# A minibinder on the helical face of a ferritin-like protein

The binder covers a largely helical surface of a ferritin-like domain-containing protein from a Bacillota bacterium, where nonpolar patches lie among charged side chains. All structures are models, and their implications for binding are predictions that no experiment has checked.

Target sequence: MFYNYYQFIHDLQQALQGELEAISYYQALLDLAPARDREDIRHVREDEERHARTLSQLYFDLTGRPPVTFSVEAPELPSYLEGLREAVGDELDASEQYRDLYLSTYNNRIRDKIFAIMSDEQEHATRLTLLYAVNKEPEHRKA

Starting binder: DEIKEIVLQLLKNLPKEIPRIADSDSSPTTDQQLMNSIIRLLLHYLDSDDDDDDIADLIILLLFL

The predicted pose of the binder on its target:
Amino acid sequence: MFYNYYQFIHDLQQALQGELEAISYYQALLDLAPARDREDIRHVREDEERHARTLSQLYFDLTGRPPVTFSVEAPELPSYLEGLREAVGDELDASEQYRDLYLSTYNNRIRDKIFAIMSDEQEHATRLTLLYAVNKEPEHRKA
Amino acid sequence: DEIKEIVLQLLKNLPKEIPRIADSDSSPTTDQQLMNSIIRLLLHYLDSDDDDDDIADLIILLLFL
């Protein structure tokens, strides 16, 4: 089932805390987003909310207890553009952390859930990189 | 800039292109690691305000080979 059950539970809790931080981060980013980007940012935040629910349920299923989490304050972002840039890096890091978590378990149902989350984090990195590229361009679109 | 448009098009198509670029023996998690590496490289060039660099074009062309 696991190479090290307690290490897996620890890593799962860390991943959940990261998702909660991401939800707050993307809410702050959404508040700065231009209208054309808001649906993309909202989509990413909603995925992170779903990830948090999946991880919380998994934690409870494995331990019989609710996960230990800390409240997350909304961050202050220096700008939308810098917020996008940091978010891409965070999503890439998250996908790598979920890859490690995926590889640390034998259970196919758990692996399927983690792989889906890992794939979502990769898609978010790609999506946010596109938004970053577009928002760095001089204003040459119809507006 | 045509370079910015090429990068945008690449980013839109990147999920489809990774299997073509990766070796036939790569695993799905290895494909995602390759994709992450490519994105980090693109971010490096996007972070520069002067990204008319021929190196950026070369890297993008390598992703289509």
């Amino acid at each position: 089932m696991f190479y090290n059950y307690y290490q897996f539970i620890h890593d799962l809790q860390q991943a959940l805390q990261g998702e909660l931080e991401a939800i707050s981060y993307y809410q702050a980013l959404l508040d700065l987003a231009p209208a054309r980007d808001r649906e993309d940012i909202r989509h990413v935040r909603e995925d992170e909310e779903r990830h948090a629910r999946t991880l919380s349920q998994l934690y409870f299923d494995l331990t019989g207890r609710p996960p230990v989490t800390f409240s997350v304050e909304a961050p202050e972002l220096p700008s939308y553009l810098e917020g996008l840039r940091e978010a891409v890096g965070d999503e890439l890091d998250a996908s790598e952390q979920y890859r490690d978590l995926y590889l640390s378990t034998y259970n196919n149902r758990i692996r399927d859930k983690i792989f889906a989350i890992m794939s979502d984090e990769q898609e978010h990195a790609t999506r946010l990189t596109l938004l970053y590229a577009v928002n760095k361009e001089p204003e040459h679109r119809k507006a | 800039d045509e370079i910015k448009e090429i990068v945008l098009q690449l980013l839109k198509n990147l999920p489809k292109e990774i299997p073509r670029i990766a070796d036939s023996d790569s695993s799905p998690t290895t494909d995602q690691q390759l994709m992450n590496s490519i994105i980090r490289l693109l971010l490096h060039y996007l972070d520069s305000d002067d990204d008319d660099d021929d190196i950026a074009d070369l890297i993008i062309l390598l992703l289509f080979l």

The binder has three helices, with helix 2 making most contacts and helix 1 lying alongside. Every substitution is in the binder. Each mutant is built on and compared with the reference, the best design so far.

## Helix 3 and the length of helix 2

D52K appears to have no effect on binding. Neither side chain keeps contact with the target from this helix 3 position, which may explain why reversing the charge matters little. The starting design remains the reference.

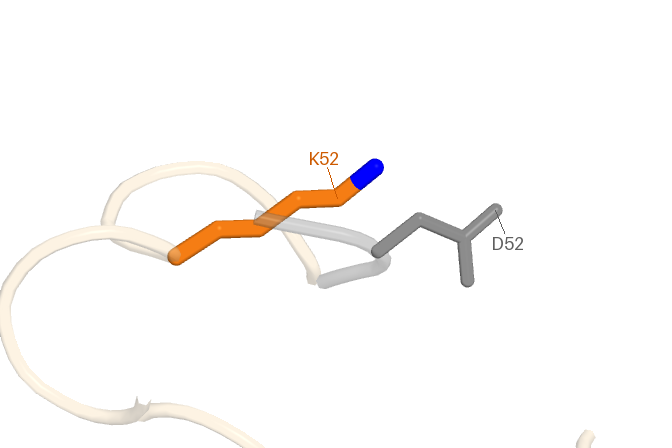
D52K, old binder overlaid on the new pose, with no target residue near enough to draw; close-ups show old side chains gray, new ones orange and target residues blue. Here and below, any dashes link polar atoms that lie close in one sampled model; the text counts only contacts that most of the models share.

For I39E, we'd expect weaker binding than the reference's. I39, midway along helix 2, rests against target L92 and T126, whereas the mutant cannot be placed reliably. Burying a carboxylate there is probably costly, and isoleucine stays.

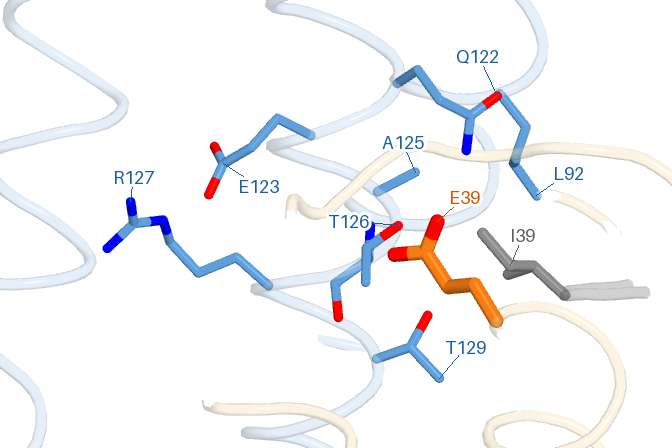
I39E overlaid on the earlier pose, near target L92, A125 and T126.

The binder next receives T29L, and the predicted outcome is an improvement. Early in helix 2, threonine touches target R99 and Y102; leucine reaches Y102, F115 and M118, plausibly covering this hydrophobic patch more fully. Binder L14 also gains target T126, while binder K4 leaves target E137. This mutant becomes the reference.

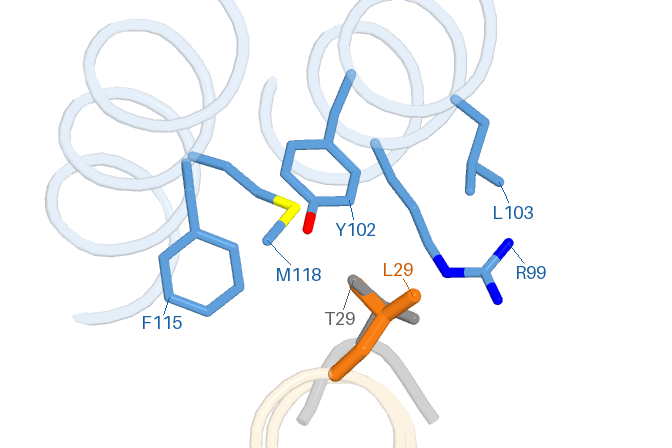
T29L among target R99, Y102, F115 and M118.

Under L43I+D52K, modeled binding is worse. Late in helix 2, either residue at 43 meets target R85, V88 and Y132, and position 52 stays clear of the target. Since D52K alone was neutral, suspicion falls on isoleucine, whose branch near the backbone may fit less comfortably. The pair is dropped.

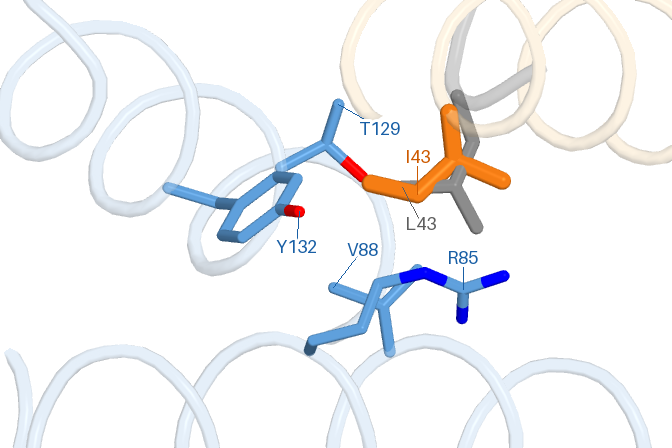
L43I beside target R85, V88 and Y132.

Consider H44N: predicted affinity is neither raised nor lowered. Although on helix 2, neither residue holds a target contact, and the reference keeps histidine.

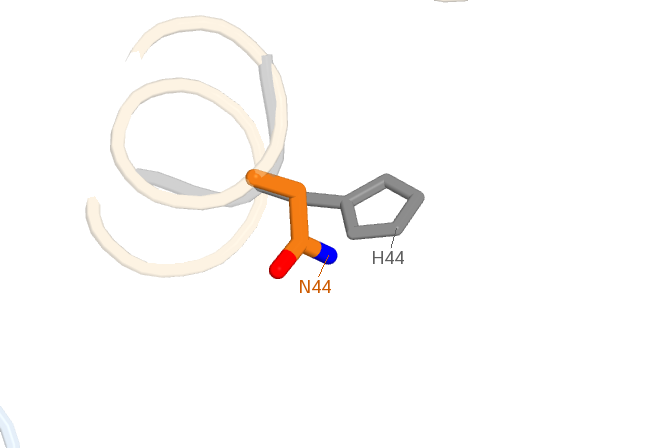
H44N, with no target residue close enough to draw.

P28K+L43I appears to impair binding severely. Lysine retains proline's contact with target F115, and I43 adds target T129 to leucine's partners, while binder L14 loses target T126. These contacts hardly explain the decline, though proline may help start helix 2. Neither substitution is kept.

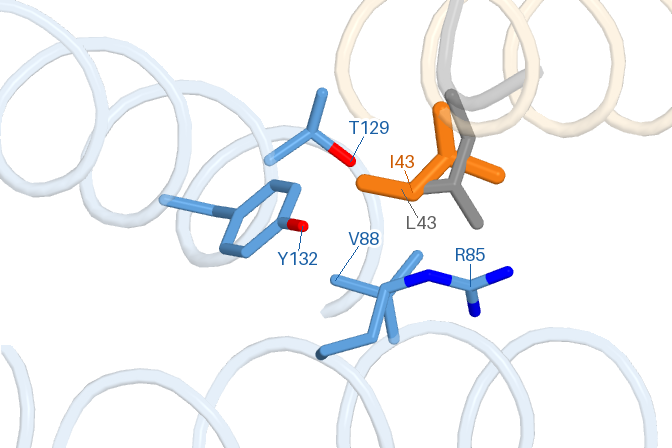
L43I with target R85, V88, T129 and Y132.

For Q32V, we'd expect far weaker binding. Q32, on helix 2, lies against target M118 and Q122 and hydrogen-bonds to S119; with valine, the binder's placement becomes uncertain. Valine presumably lacks the necessary reach and polar tip, so glutamine stays.

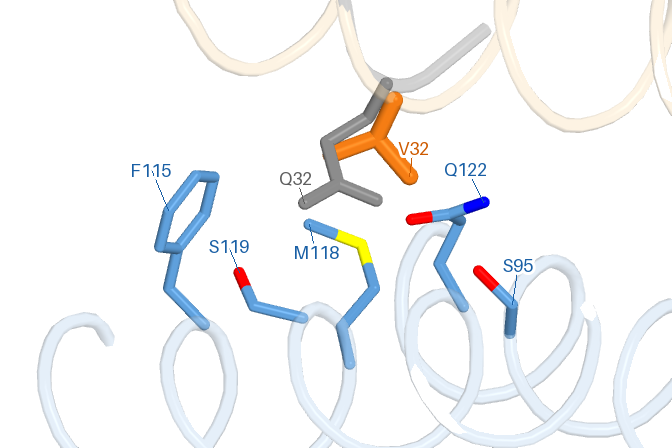
Q32V near target M118, S119 and Q122.

## The core of helix 2 and its flanking helices

With L14F+L29S, the computed outcome is a decline. On helix 1, phenylalanine loses leucine's contact with target T126. S29 touches target R99 and Y102 and makes a backbone hydrogen bond with R99, but gives up F115 and M118. Either loss of packing could be responsible, and both leucines remain.

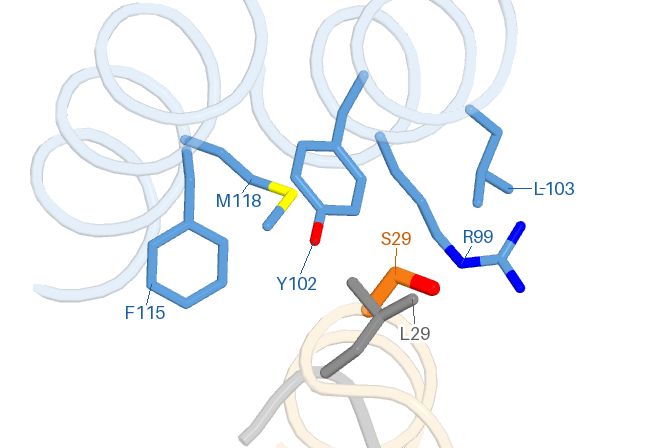
L29S facing target R99, Y102, F115 and M118.

Under I39V+I60K, predicted binding is better. Valine preserves the packing against target L92 and T126, while position 60, on helix 3, has no lasting target contact before or after. The contacts do not reveal which substitution helps, and both enter the reference.

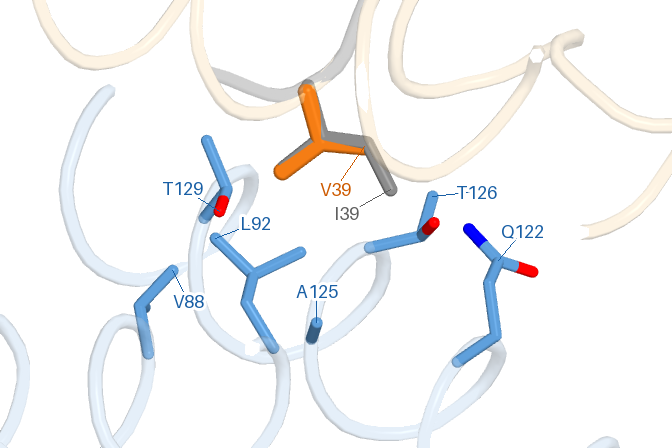
I39V beside target L92, A125 and T126.

Consider Q33I+M35K, which lowers expected affinity. Both sit on helix 2: isoleucine keeps glutamine's packing on target R99 without its hydrogen bond, and lysine replaces methionine against target Q122. Binder L11 leaves target T129 and L130, which binder L42 and I59 now touch, suggesting a shifted fit. The reference stands.

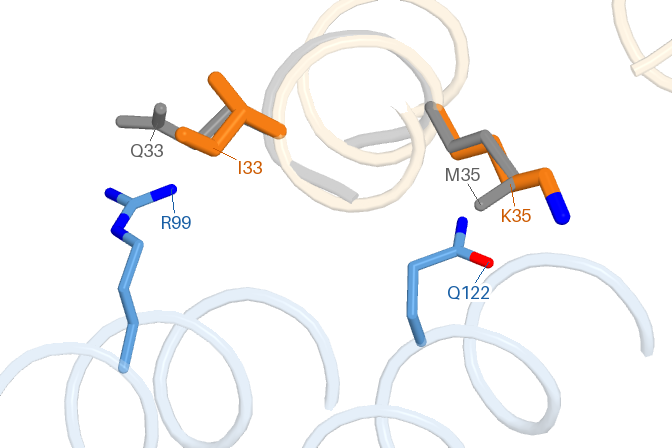
Q33I and M35K with target R99 and Q122.

L11Y+L29Y appears to weaken binding greatly. In the reference, L11 of helix 1 covers target T129 and L130, and L29 nestles among target R99, Y102, L103 and M118. No dependable binding arrangement emerges with the tyrosines, either of which may be too bulky. Both are discarded.

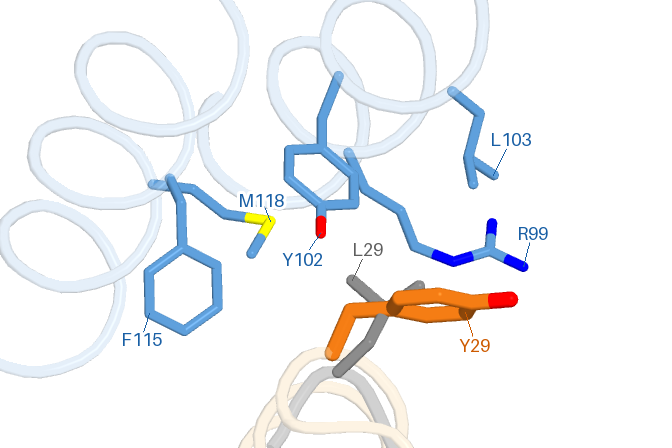
L29Y near target R99, Y102, L103 and M118.

For M35K+L43I, we'd expect much weaker binding. Both positions keep their target partners, Q122 for 35 and R85, V88 and Y132 for 43. However, binder L11 again leaves target T129 and L130, and binder K4 loses its salt bridge to target E137. The recurring shift hints at M35K, and the pair is set aside.

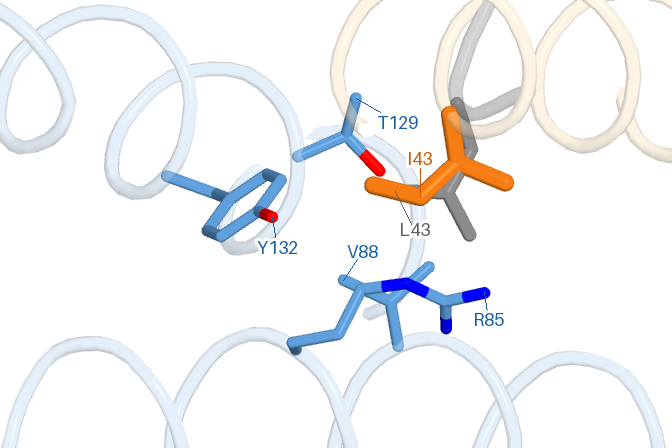
L43I against target R85, V88 and Y132.

## Around the target's charged residues

The next change is R40Y+L43D, and the predicted outcome is a steep decline. R40, on helix 2, forms salt bridges with target D93 and E96, which tyrosine cannot do. Aspartate puts charge where leucine packed against target V88 and Y132. Either could explain why the model finds no convincing placement, and neither is retained.

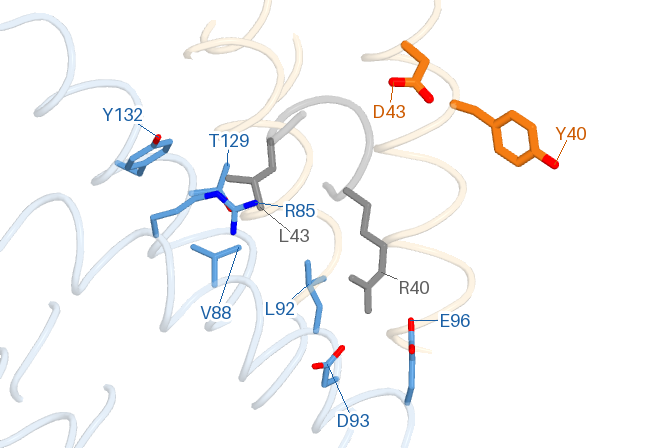
R40Y and L43D overlaid on the earlier pose, near target V88, D93, E96 and Y132.

Under L29I+Q33M, modeled binding is far worse. The substitutions reshape the side chain against target Y102 and M118 and remove the hydrogen-bond partner of target R99. With the resulting complex uncertain, their effects cannot be separated. The reference is unchanged.

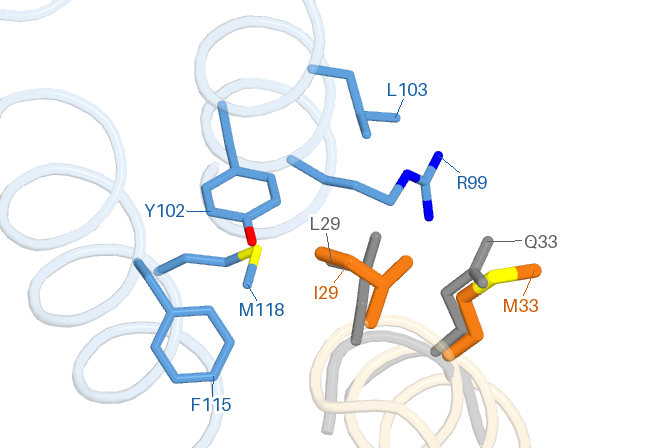
L29I and Q33M near target R99, Y102 and M118.

Consider L29I+R40H: predicted affinity falls sharply, again without a trustworthy pose. Histidine is shorter than arginine and mostly uncharged, so probably cannot bridge target D93 and E96. Isoleucine may also suit the Y102 patch poorly, though it is never tested alone. Both are rejected.

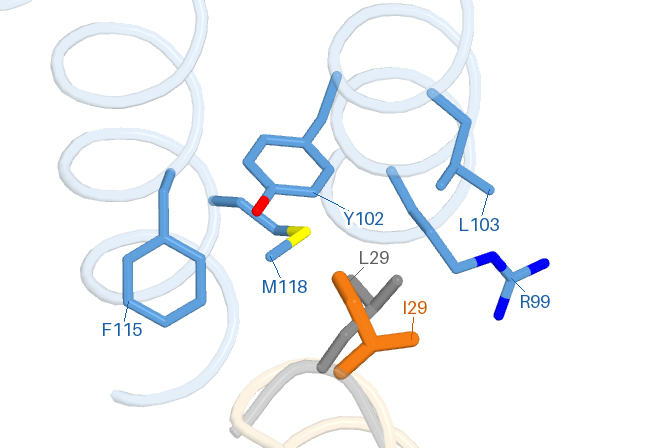
L29I beside target Y102, L103, F115 and M118.

L14Y+Q33E appears to impair binding heavily. Glutamate turns the hydrogen bond with target R99 into a salt bridge, but tyrosine loses target T126, and helix 1 sheds contacts with target T129, L130 and E137. The new ion pair seemingly cannot compensate, and the mutant is dropped.

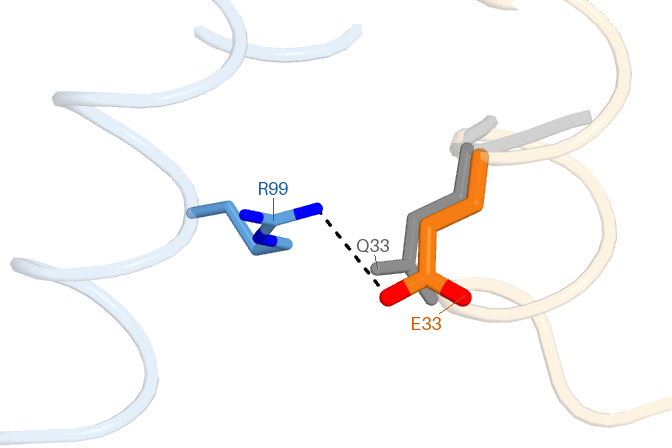
Q33E facing target R99.

For Q33G+D47N, we'd expect far weaker binding. Glycine removes the side chain meeting target R99 and may loosen helix 2. Near that helix's end, D47 pairs with target R85 and hydrogen-bonds to Y132; asparagine lacks the charge for that pairing. The mutant's position is unresolved, and the reference holds.

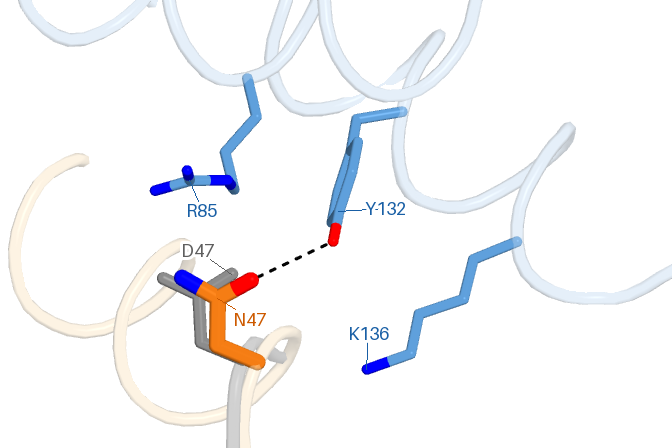
D47N near target R85, Y132 and K136.

With K4E+N36F, the computed outcome is a large decline. Glutamate on helix 1 would repel target E137, formerly lysine's salt-bridge partner, while phenylalanine may crowd the center of helix 2, where N36 touches target L92. No reliable complex is available to distinguish these explanations. Neither substitution survives.

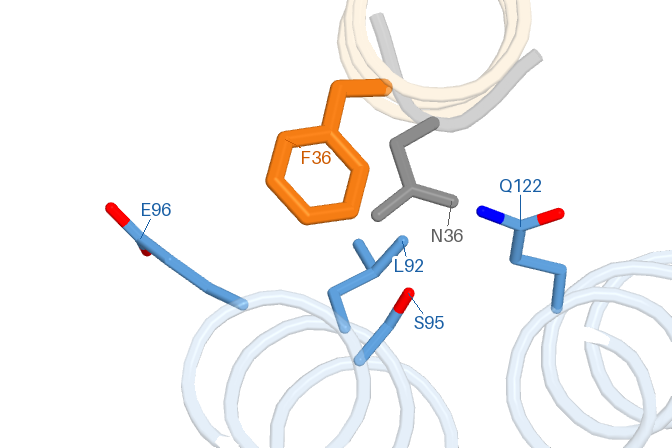
N36F among target L92, S95, E96 and Q122.

Under Q33I+D52K, predicted binding is better. Isoleucine gives up the hydrogen bond but still packs against target R99, perhaps suiting its aliphatic stem. Position 52 remains out of contact. D52K's earlier neutrality points to Q33I as the likely contributor, and to M35K as the liability in Q33I+M35K. Both substitutions are carried forward.

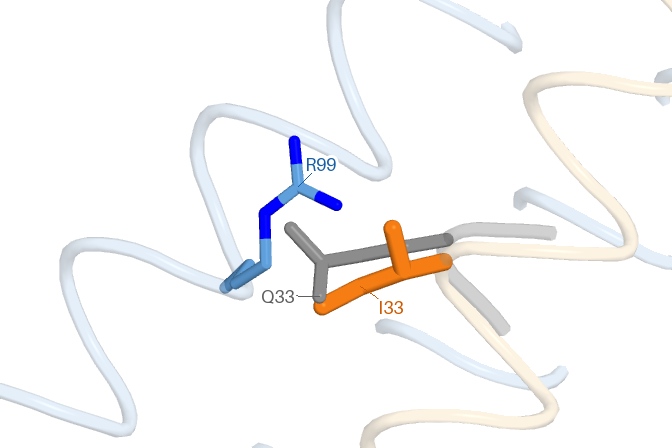
Q33I against target R99.

## The whole interface

The best design carries T29L+Q33I+I39V+D52K+I60K. Its interface is confidently modeled, and its predicted binding is far better than the starting binder's.

Final binder: DEIKEIVLQLLKNLPKEIPRIADSDSSPLTDQILMNSIVRLLLHYLDSDDDKDDIADLIKLLLFL

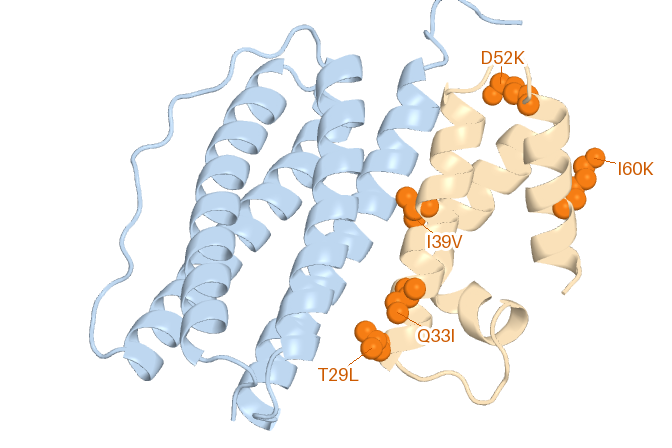
The final complex, target pale blue and binder pale orange, with side chains that differ from the start as orange spheres.

The predictions favor closely fitted aliphatic side chains along binder helix 2: leucine at 29 against target Y102, F115 and M118, isoleucine at 33 against R99, valine at 39 against L92 and T126, and leucine at 43 against V88 and Y132. On helix 1, they favor keeping L11 and L14 over target T129, L130 and T126.

Among polar contacts, the models support binder Q32 near target S119, and a compact N36 near L92 and E96. Complementary charges accompany this packing: binder R40 with target D93 and E96, D47 with R85, and K4 with E137.

The predictions discourage glutamate at 39 and valine at 32. Mutants carrying aromatics at 11, 14, 29 or 36, isoleucine at 29 or 43, lysine at 28 or 35, or broken salt bridges also fare poorly, although paired substitutions leave individual blame uncertain. Positions 44, 52 and 60, which lack steady target contacts, appear more forgiving.